# Trial Notes: A Nanobody Against a Ribonuclease Inhibitor-like Protein

The target is a ribonuclease inhibitor-like protein from Siluroidei, the catfishes.

Target sequence: MTELYLSYNNVGDSGVKSLSAVMENPQCKLEILRLWKCGVSDEGCAALTSALRSNPSHLRKLNLSENKIGDSGKKLLSALKDDEHYKLQTLQ

Starting design, a nanobody numbered sequentially along its chain: QVQLQESGGGLVQAGGSLRLSCAASERTFSIFLMGWFRQGPGKEREFAAAILLFADTTYYADSVKGRFTISRDNDKNTVYLQMNSLKPDDTAVYYCAAPQIVHLGGIHRPPEYGYWGQGTQVTVSS

This is the structural model for those sequences.
Amino acid sequence: MTELYLSYNNVGDSGVKSLSAVMENPQCKLEILRLWKCGVSDEGCAALTSALRSNPSHLRKLNLSENKIGDSGKKLLSALKDDEHYKLQTLQ
Amino acid sequence: QVQLQESGGGLVQAGGSLRLSCAASERTFSIFLMGWFRQGPGKEREFAAAILLFADTTYYADSVKGRFTISRDNDKNTVYLQMNSLKPDDTAVYYCAAPQIVHLGGIHRPPEYGYWGQGTQVTVSS
Repeated sequence: MTELYLSYNNVGDSGVKSLSAVMENPQCKLEILRLWKCGVSDEGCAALTSALRSNPSHLRKLNLSENKIGDSGKKLLSALKDDEHYKLQTLQ
Repeated sequence: QVQLQESGGGLVQAGGSLRLSCAASERTFSIFLMGWFRQGPGKEREFAAAILLFADTTYYADSVKGRFTISRDNDKNTVYLQMNSLKPDDTAVYYCAAPQIVHLGGIHRPPEYGYWGQGTQVTVSS
């Protein structure tokens, strides 16, 4: 079980893009990702969503609360929440 | 099972430099942070430095900040510790370690780390 608690840090869209490049590999078995208050915007959401399309079977919990996510980011995250191909149990 | 192996330790005069390497076994796609700890004679194991493997975000103990630099080469599954301006107090066995659960509030705590190398001796003489 692999968990990543990065909340309240200056991760930003750049850090999320770099993390997403690792997460897109199906051998990455990350299950919990907490990015509360990390400066993530719609760009970071797009990168995360793209990575999860390539590796949908492992991430169960994602927290992106208190970031800079606008309408397009929210739409991308909503699509993950409603799609049964993802193992996502919790999305904030 | 992830295995970690340190190298690059040795004897050096005060003011000198050494570069330690920590090689991970192949295909470590679920390790996101690597750290260095050290244990001096008669002391407890203490945090020295850590790096996020997907970014170049680094963390240092106050005692080494400005003298040590941690870096990574993900293609080689290797993390480095460049140690400059070495002092006799830096004499220790240096261990690399990796947690399975990354919690940034706990990166200085040895029990947070589930994978440990065997250690490499660094001796700094006067």

Every structure and outcome below is a structure prediction model's reading of the interface; none of it was measured in a laboratory.

## Trial 1: R27E

The starting design is the first parent sequence, and the single edit is R27E, in CDR1. The result is a poorer predicted binder, so the parent sequence stays as it is. Arg27 has no lasting contact with the target, and neither does Glu27. The edit reverses a charge, from positive to negative, but the contacts do not show why that should matter here.

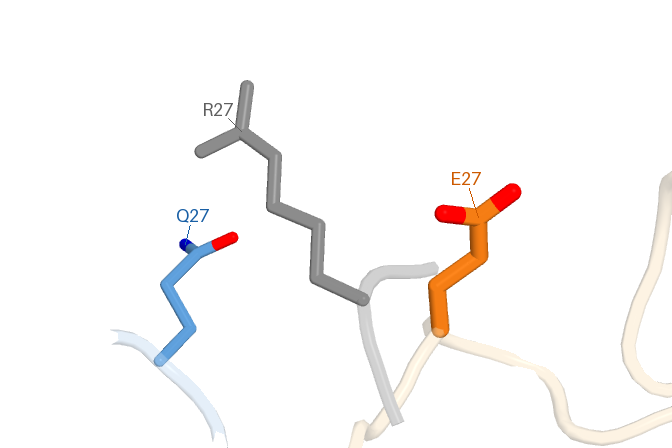
Close-up of R27E, with the old side chain in gray, the new one in orange and target residue Gln27 in blue. The close-ups each come from a single predicted structure, whose polar contacts are dashed; the text goes by what most predictions agree on, which may be fewer bonds.

## Trial 2: F54Y

Here the edit is F54Y, in CDR2, again on the starting design. The predicted effect is strongly negative, and the edit is dropped. In the parent sequence, Phe54 rests against the target's Leu4, Leu6, Ser18 and Leu19, a mostly greasy patch. With Tyr54 the model no longer settles on a trustworthy placement, so no new contacts can be read. Tyrosine keeps the aromatic ring but adds a polar hydroxyl, which is probably unwelcome among those leucines.

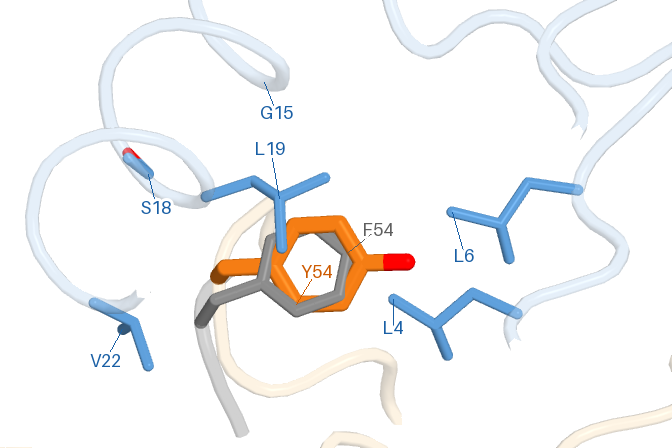
Close-up of F54Y beside target residues Leu4, Leu6, Gly15, Ser18, Leu19 and Val22.

## Trial 3: Q100E, G105S and G106Y

Three CDR3 edits go onto the starting design together: Q100E, G105S and G106Y. Taken as a set, they leave the prediction about where it was, and the parent sequence is kept. The side chain of Gln100 hydrogen-bonds to the backbone of the target's Met1 and also lies against that residue. Glu100 makes only glancing contact with Met1, Thr2 and Glu3. Positions 105 and 106 do not hold onto the target before or after the edits. The contact lost at position 100 therefore seems to cost little, although the other two edits could be masking an effect.

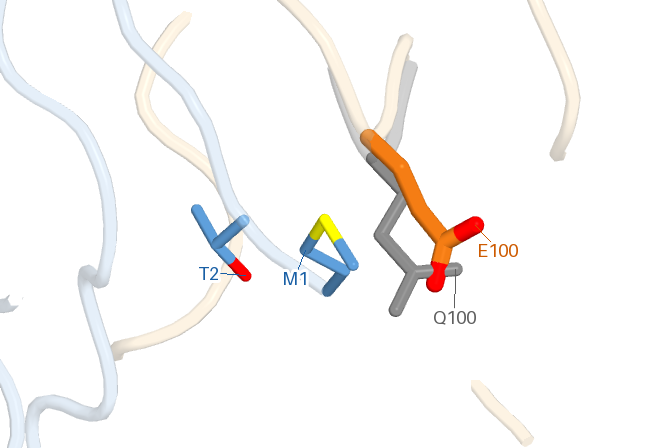
Close-up of Q100E near target residues Met1 and Thr2.

## Trial 4: F29N, F54H and L104E

This trial combines F29N in CDR1, F54H in CDR2 and L104E in CDR3, still on the starting design. It is a far poorer predicted binder and is not carried forward. In the parent sequence, Phe29 lies against the target's Asn25, Gln27 and Cys28, Phe54 covers Leu4, Leu6, Ser18 and Leu19, and Leu104 touches Leu6 and Asn9. None of the replacements has a pose reliable enough to interpret. All three edits swap a nonpolar side chain for a more polar one, a likely reason for the loss, but the trial cannot say which of them does the damage.

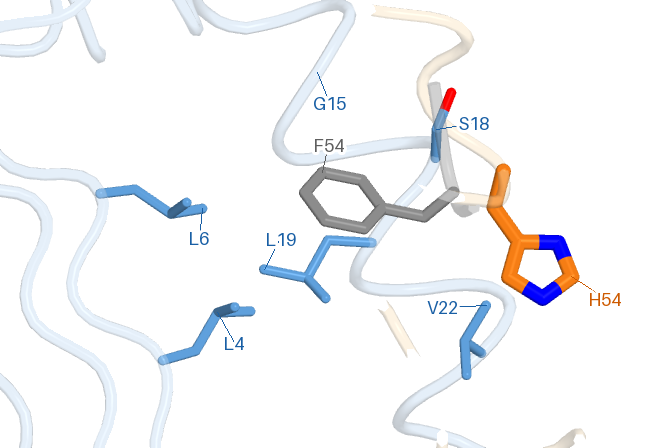
Close-up of F54H, the variant laid onto the earlier design's pose, with target residues Leu4, Leu6, Gly15, Ser18, Leu19 and Val22.

## Trial 5: S30G, F32L and L104Y

The edits are S30G and F32L in CDR1 and L104Y in CDR3, made together on the starting design. The prediction falls a long way, and the parent sequence stands. Ser30 sits on the target's Thr2. Phe32 reaches much further, touching Thr2, Leu4, Leu19, Val22 and Leu30, while Leu104 meets Leu6 and Asn9. After the edits, the model offers no dependable view of any of these positions. Leucine is nonpolar like phenylalanine but smaller and without a ring, so it may fill the space around Phe32 less well. That remains one possibility among three simultaneous edits.

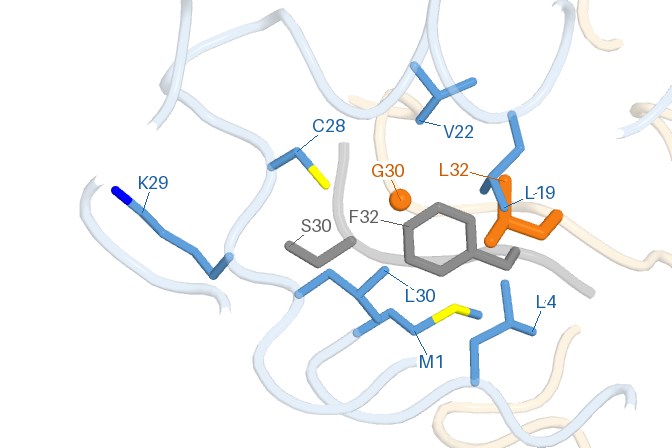
Close-up of F32L and S30G near target residues Met1, Leu4, Leu19, Val22, Cys28, Lys29 and Leu30.

## Trial 6: V102K

A single CDR3 edit, V102K, is made on the starting design. The outcome is a much poorer predicted binder, and valine is retained. Val102 does two jobs: its backbone pairs with the backbones of the target's Glu3 and Tyr5, and its side chain rests on Leu4. The model cannot place Lys102 with confidence. Lysine is longer than valine and carries a charge, both of which probably suit a spot beside Leu4 badly.

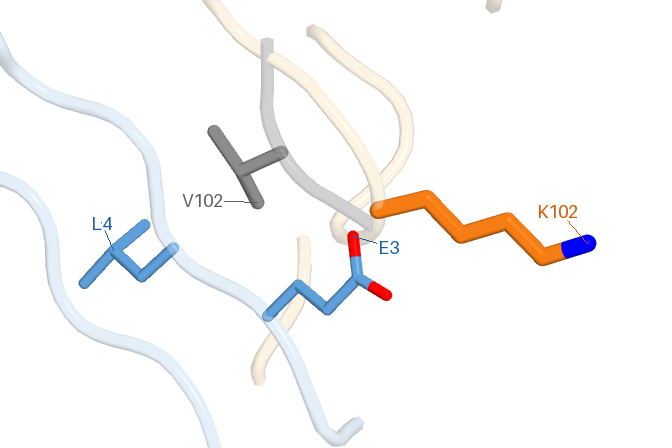
Close-up of V102K near target residues Glu3 and Leu4.

## Trial 7: G105E

This trial makes the edit G105E, in CDR3, on the starting design. It is a better predicted binder and becomes the new parent sequence. Neither Gly105 nor Glu105 has a steady contact with the target, so the gain cannot be traced to the new side chain directly. Changes do appear elsewhere in the binder: Phe54 now also touches the target's Val11, Tyr59 hydrogen-bonds to Asn9, and the backbone of Gln100 pairs with that of Glu3. These accompany the improvement, but how a glutamate at 105 would bring them about is not clear.

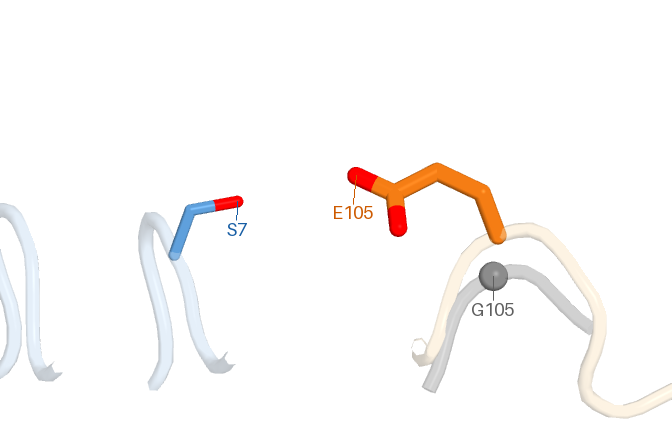
Close-up of G105E near target residue Ser7.

## Trial 8: V102F

Position 102 in CDR3 is edited again, now as V102F on the parent sequence that carries Glu105. The predicted effect is strongly negative, and the edit is left behind. Val102 pairs through its backbone with the target's Glu3 and Tyr5 and rests on Leu4. Phe102 touches more side chains, namely Met1, Leu4 and Leu6, but keeps only the backbone pairing with Tyr5. Around it, Phe32 shifts from Thr2 to Met1, and Phe54 loses Leu4 and Val11. Phenylalanine is nonpolar, so its greater size is the likelier problem: the extra contact at 102 comes with losses nearby.

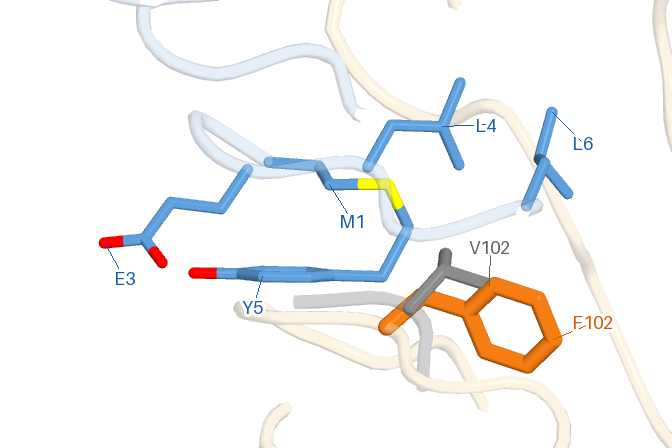
Close-up of V102F near target residues Met1, Glu3, Leu4, Tyr5 and Leu6.

## Trial 9: V102H

The same parent sequence receives V102H, in CDR3. This too is a far poorer predicted binder, and the parent sequence does not change. The valine being replaced has the same backbone pairing with the target's Glu3 and Tyr5 and the same contact with Leu4. For His102, the model gives no placement that can be relied on. Histidine is both larger and more polar than valine. Lysine, phenylalanine and histidine have little in common except being bigger than valine, which suggests that space is tight here.

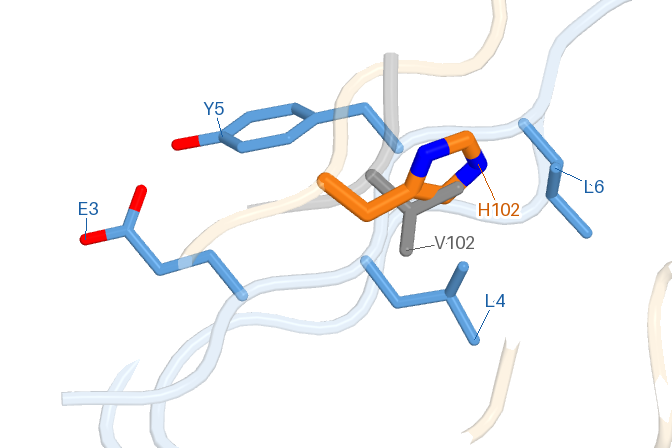
Close-up of V102H, the variant laid onto the earlier design's pose, with target residues Glu3, Leu4, Tyr5 and Leu6.

## Trial 10: S30N

In CDR1, S30N is tried on the parent sequence with Glu105. The edit gives a better predicted binder and is carried forward. Ser30 had only a slight contact with the target's Thr2. The side chain of Asn30 hydrogen-bonds to the backbone of the target's Gln27 and Lys29 and lies against Cys28 and Lys29. Phe32 gives up its contact with Val22, apparently a small price. Asparagine is longer than serine and has an amide, so it can plausibly reach and bond where serine did not.

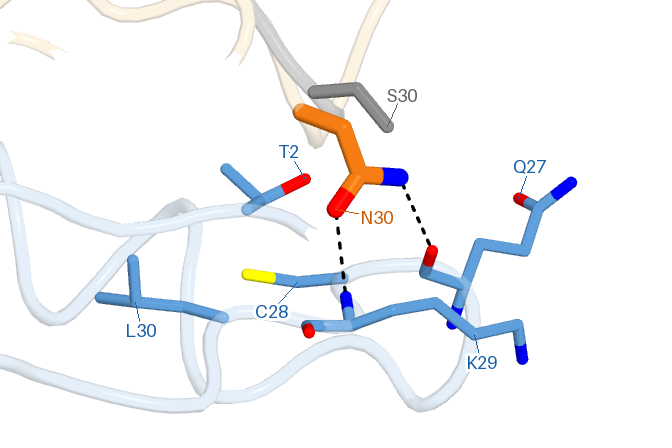
Close-up of S30N near target residues Thr2, Gln27, Cys28, Lys29 and Leu30.

## Trial 11: Q100S

The edit is Q100S, in CDR3, on the parent sequence that now holds Asn30 and Glu105. The prediction hardly moves, and Gln100 is kept. Before and after the edit, residue 100 pairs through its backbone with the backbone of the target's Glu3. Because that link does not depend on the side chain, exchanging glutamine for the smaller serine may matter little.

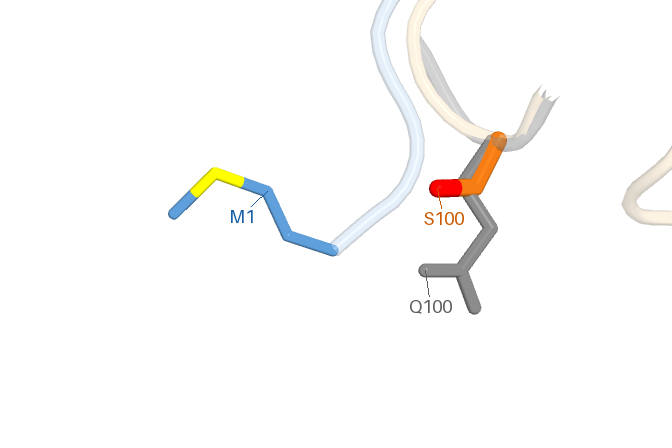
Close-up of Q100S near target residue Met1.

## Trial 12: T57N, L104I and P111G

Three edits are made together on the same parent sequence: T57N in CDR2, with L104I and P111G in CDR3. The combination is a better predicted binder and becomes the new parent sequence. Thr57 had no steady contact, while Asn57 just grazes the target's Asn9, Asn10 and Val11. Leu104 rested on Leu6; Ile104 does the same and adds backbone pairing with Tyr5. Position 111 stays clear of the target throughout. Elsewhere, Glu105 gains a hydrogen bond to Ser7, and Phe54 loses Leu6. The new bonds may account for the gain, but the trial does not show which edit deserves the credit.

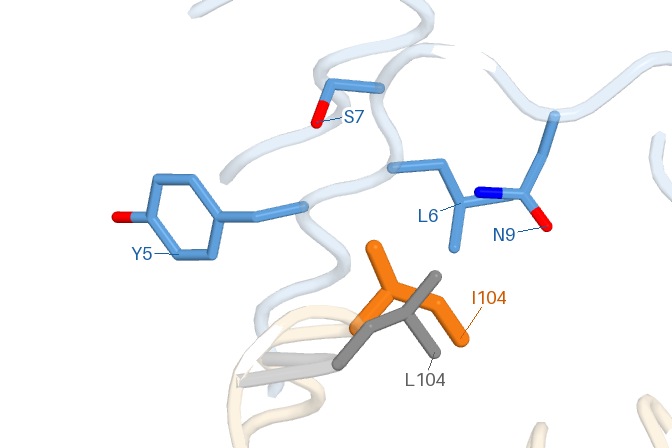
Close-up of L104I near target residues Tyr5, Leu6, Ser7 and Asn9.

## Trial 13: L52R

Next comes L52R, in CDR2, on the parent sequence from the triple edit. The predicted effect is negative and large, so leucine stays. Leu52 rests on the target's Leu6, one nonpolar side chain against another. Once arginine takes its place, the pose is too uncertain to read. A long, charged side chain is likely a poor partner for Leu6.

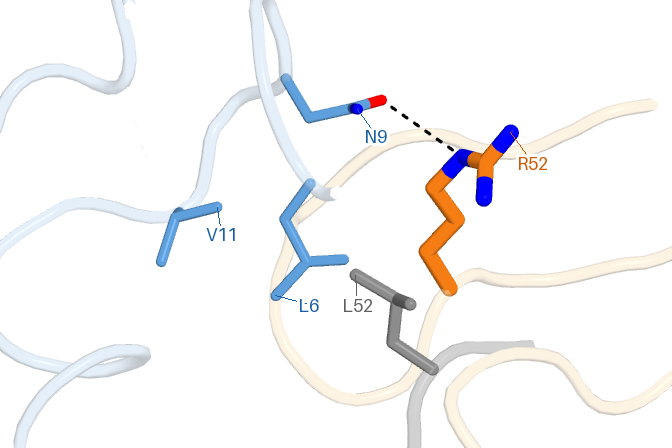
Close-up of L52R near target residues Leu6, Asn9 and Val11.

## Trial 14: G114N

The edit G114N falls in CDR3, on the same parent sequence. It makes no real difference to the prediction, and the parent sequence is unchanged. Neither Gly114 nor Asn114 holds a contact with the target, which fits the flat result.

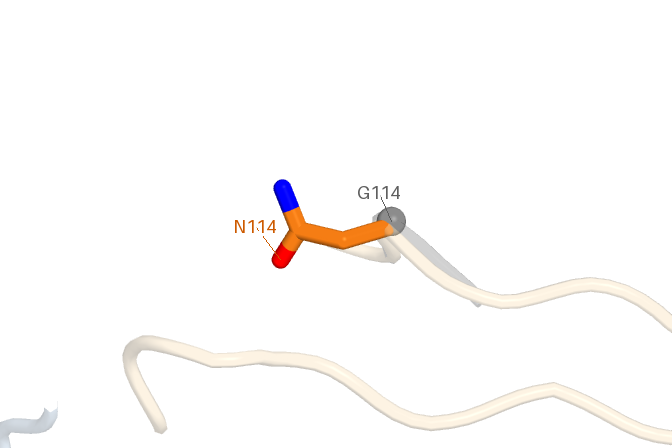
Close-up of G114N, with no target residue close enough to be drawn.

## Trial 15: T28N, Q100S and G114N

This trial groups T28N in CDR1 with Q100S and G114N in CDR3. Together they score level with the parent sequence and are not adopted. Gln100 touches the target's Met1 and Thr2 and pairs through its backbone with Glu3; Ser100 loses the side-chain contacts and keeps the pairing. Positions 28 and 114 have no steady contact either way. As in the earlier Q100S trial, the backbone link appears to be the part worth having.

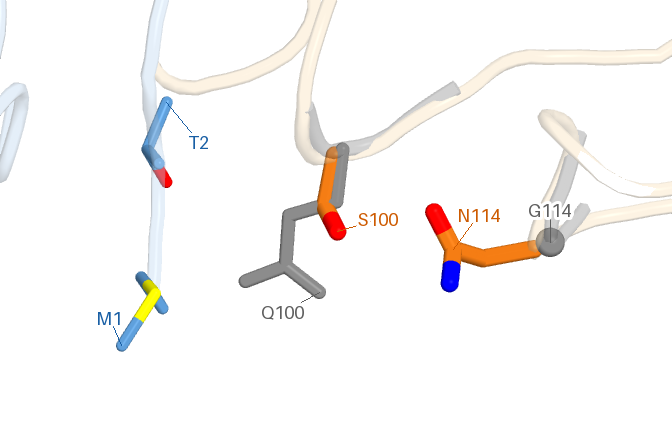
Close-up of Q100S and G114N near target residues Met1 and Thr2.

## Trial 16: L53T

L53T, in CDR2, is made on the same parent sequence. The outcome is a predicted binder of about equal quality, and Leu53 remains. Although it neighbors Leu52 and Phe54, residue 53 has no steady contact with the target as leucine or as threonine. A change in polarity there would be expected to matter less.

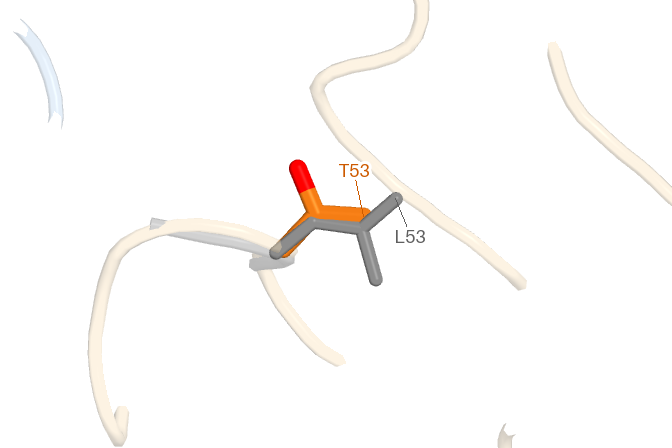
Close-up of L53T, with no target residue close enough to be drawn.

## Trial 17: R109L

In CDR3, R109L replaces a positive charge with a nonpolar side chain on the same parent sequence. The prediction stays level, and the edit is not kept. Neither Arg109 nor Leu109 has a steady contact with the target, so the charge seems to do little for binding in this model.

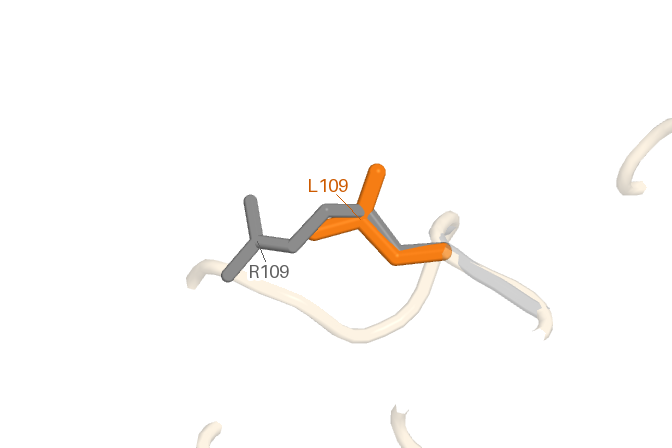
Close-up of R109L, with no target residue close enough to be drawn.

## Trial 18: I104V

The edit is I104V, in CDR3, on the same parent sequence. The two versions are about equal as predicted binders, and Ile104 stays. Both side chains rest on the target's Leu6, and both residues pair through the backbone with Tyr5. With valine, Phe54 also regains contact with Leu6, without a visible benefit. The two residues are similar in shape and both nonpolar, which probably explains the tie.

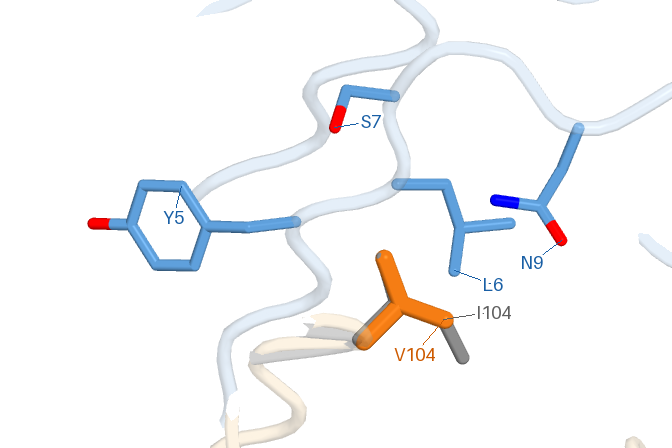
Close-up of I104V near target residues Tyr5, Leu6, Ser7 and Asn9.

## The Final Design

The best design overall is the parent sequence set by the trial of T57N, L104I and P111G, which also carries G105E and S30N. It is a far better predicted binder than the starting design, and the model is confident of its interface.

Final design: QVQLQESGGGLVQAGGSLRLSCAASERTFNIFLMGWFRQGPGKEREFAAAILLFADNTYYADSVKGRFTISRDNDKNTVYLQMNSLKPDDTAVYYCAAPQIVHIEGIHRPGEYGYWGQGTQVTVSS

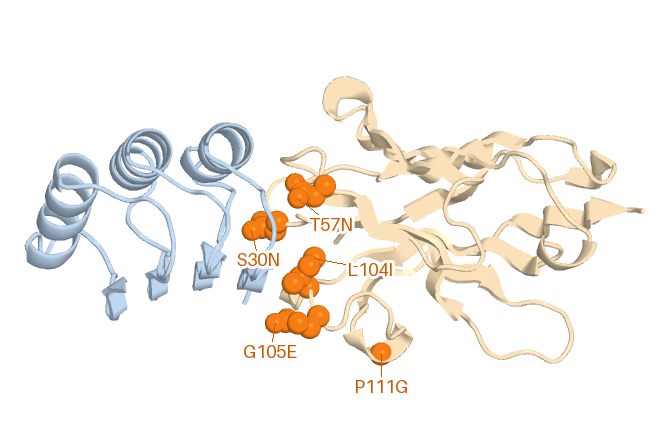
The whole final complex, with the target in pale blue, the binder in pale orange and the side chains that differ from the start as orange spheres.

## What This Target Wants from a Binder

The predictions favor a nonpolar core on the binder, set against the target's leucines. Phe54 is the clearest case: tyrosine alone was heavily penalized, and histidine failed as part of a set. Leu52 should stay nonpolar, since arginine did badly there. Phe32 and Phe29 make broad contacts and look worth keeping, but they were edited only alongside other positions, so their individual weight is uncertain.

In CDR3, backbone pairing with the target's Glu3 and Tyr5 runs through the interface. Position 102 favors a compact valine; lysine, phenylalanine and histidine all fared far worse. Position 104 accepts isoleucine or valine equally. Glutamate and tyrosine there appeared only in failing combinations, so avoiding them is sensible but unproven. Position 100 is forgiving: serine matches glutamine while keeping the backbone link.

Polar side chains help at the edges. Asparagine at 30 is favored for its bonds to the backbone of the target's Gln27 and Lys29. Glutamate at 105 is also favored, though its bond to Ser7 appeared only later and cannot explain the first gain. The benefit of Asn57 and Gly111 was never separated from that of Ile104.

Positions 53, 109 and 114 tolerated the edits tried and offer room for other needs. Lack of contact is no guarantee of freedom, however: reversing the charge at Arg27 hurt the prediction. The main things to avoid are charge or added polarity against the leucines, and bulk at position 102.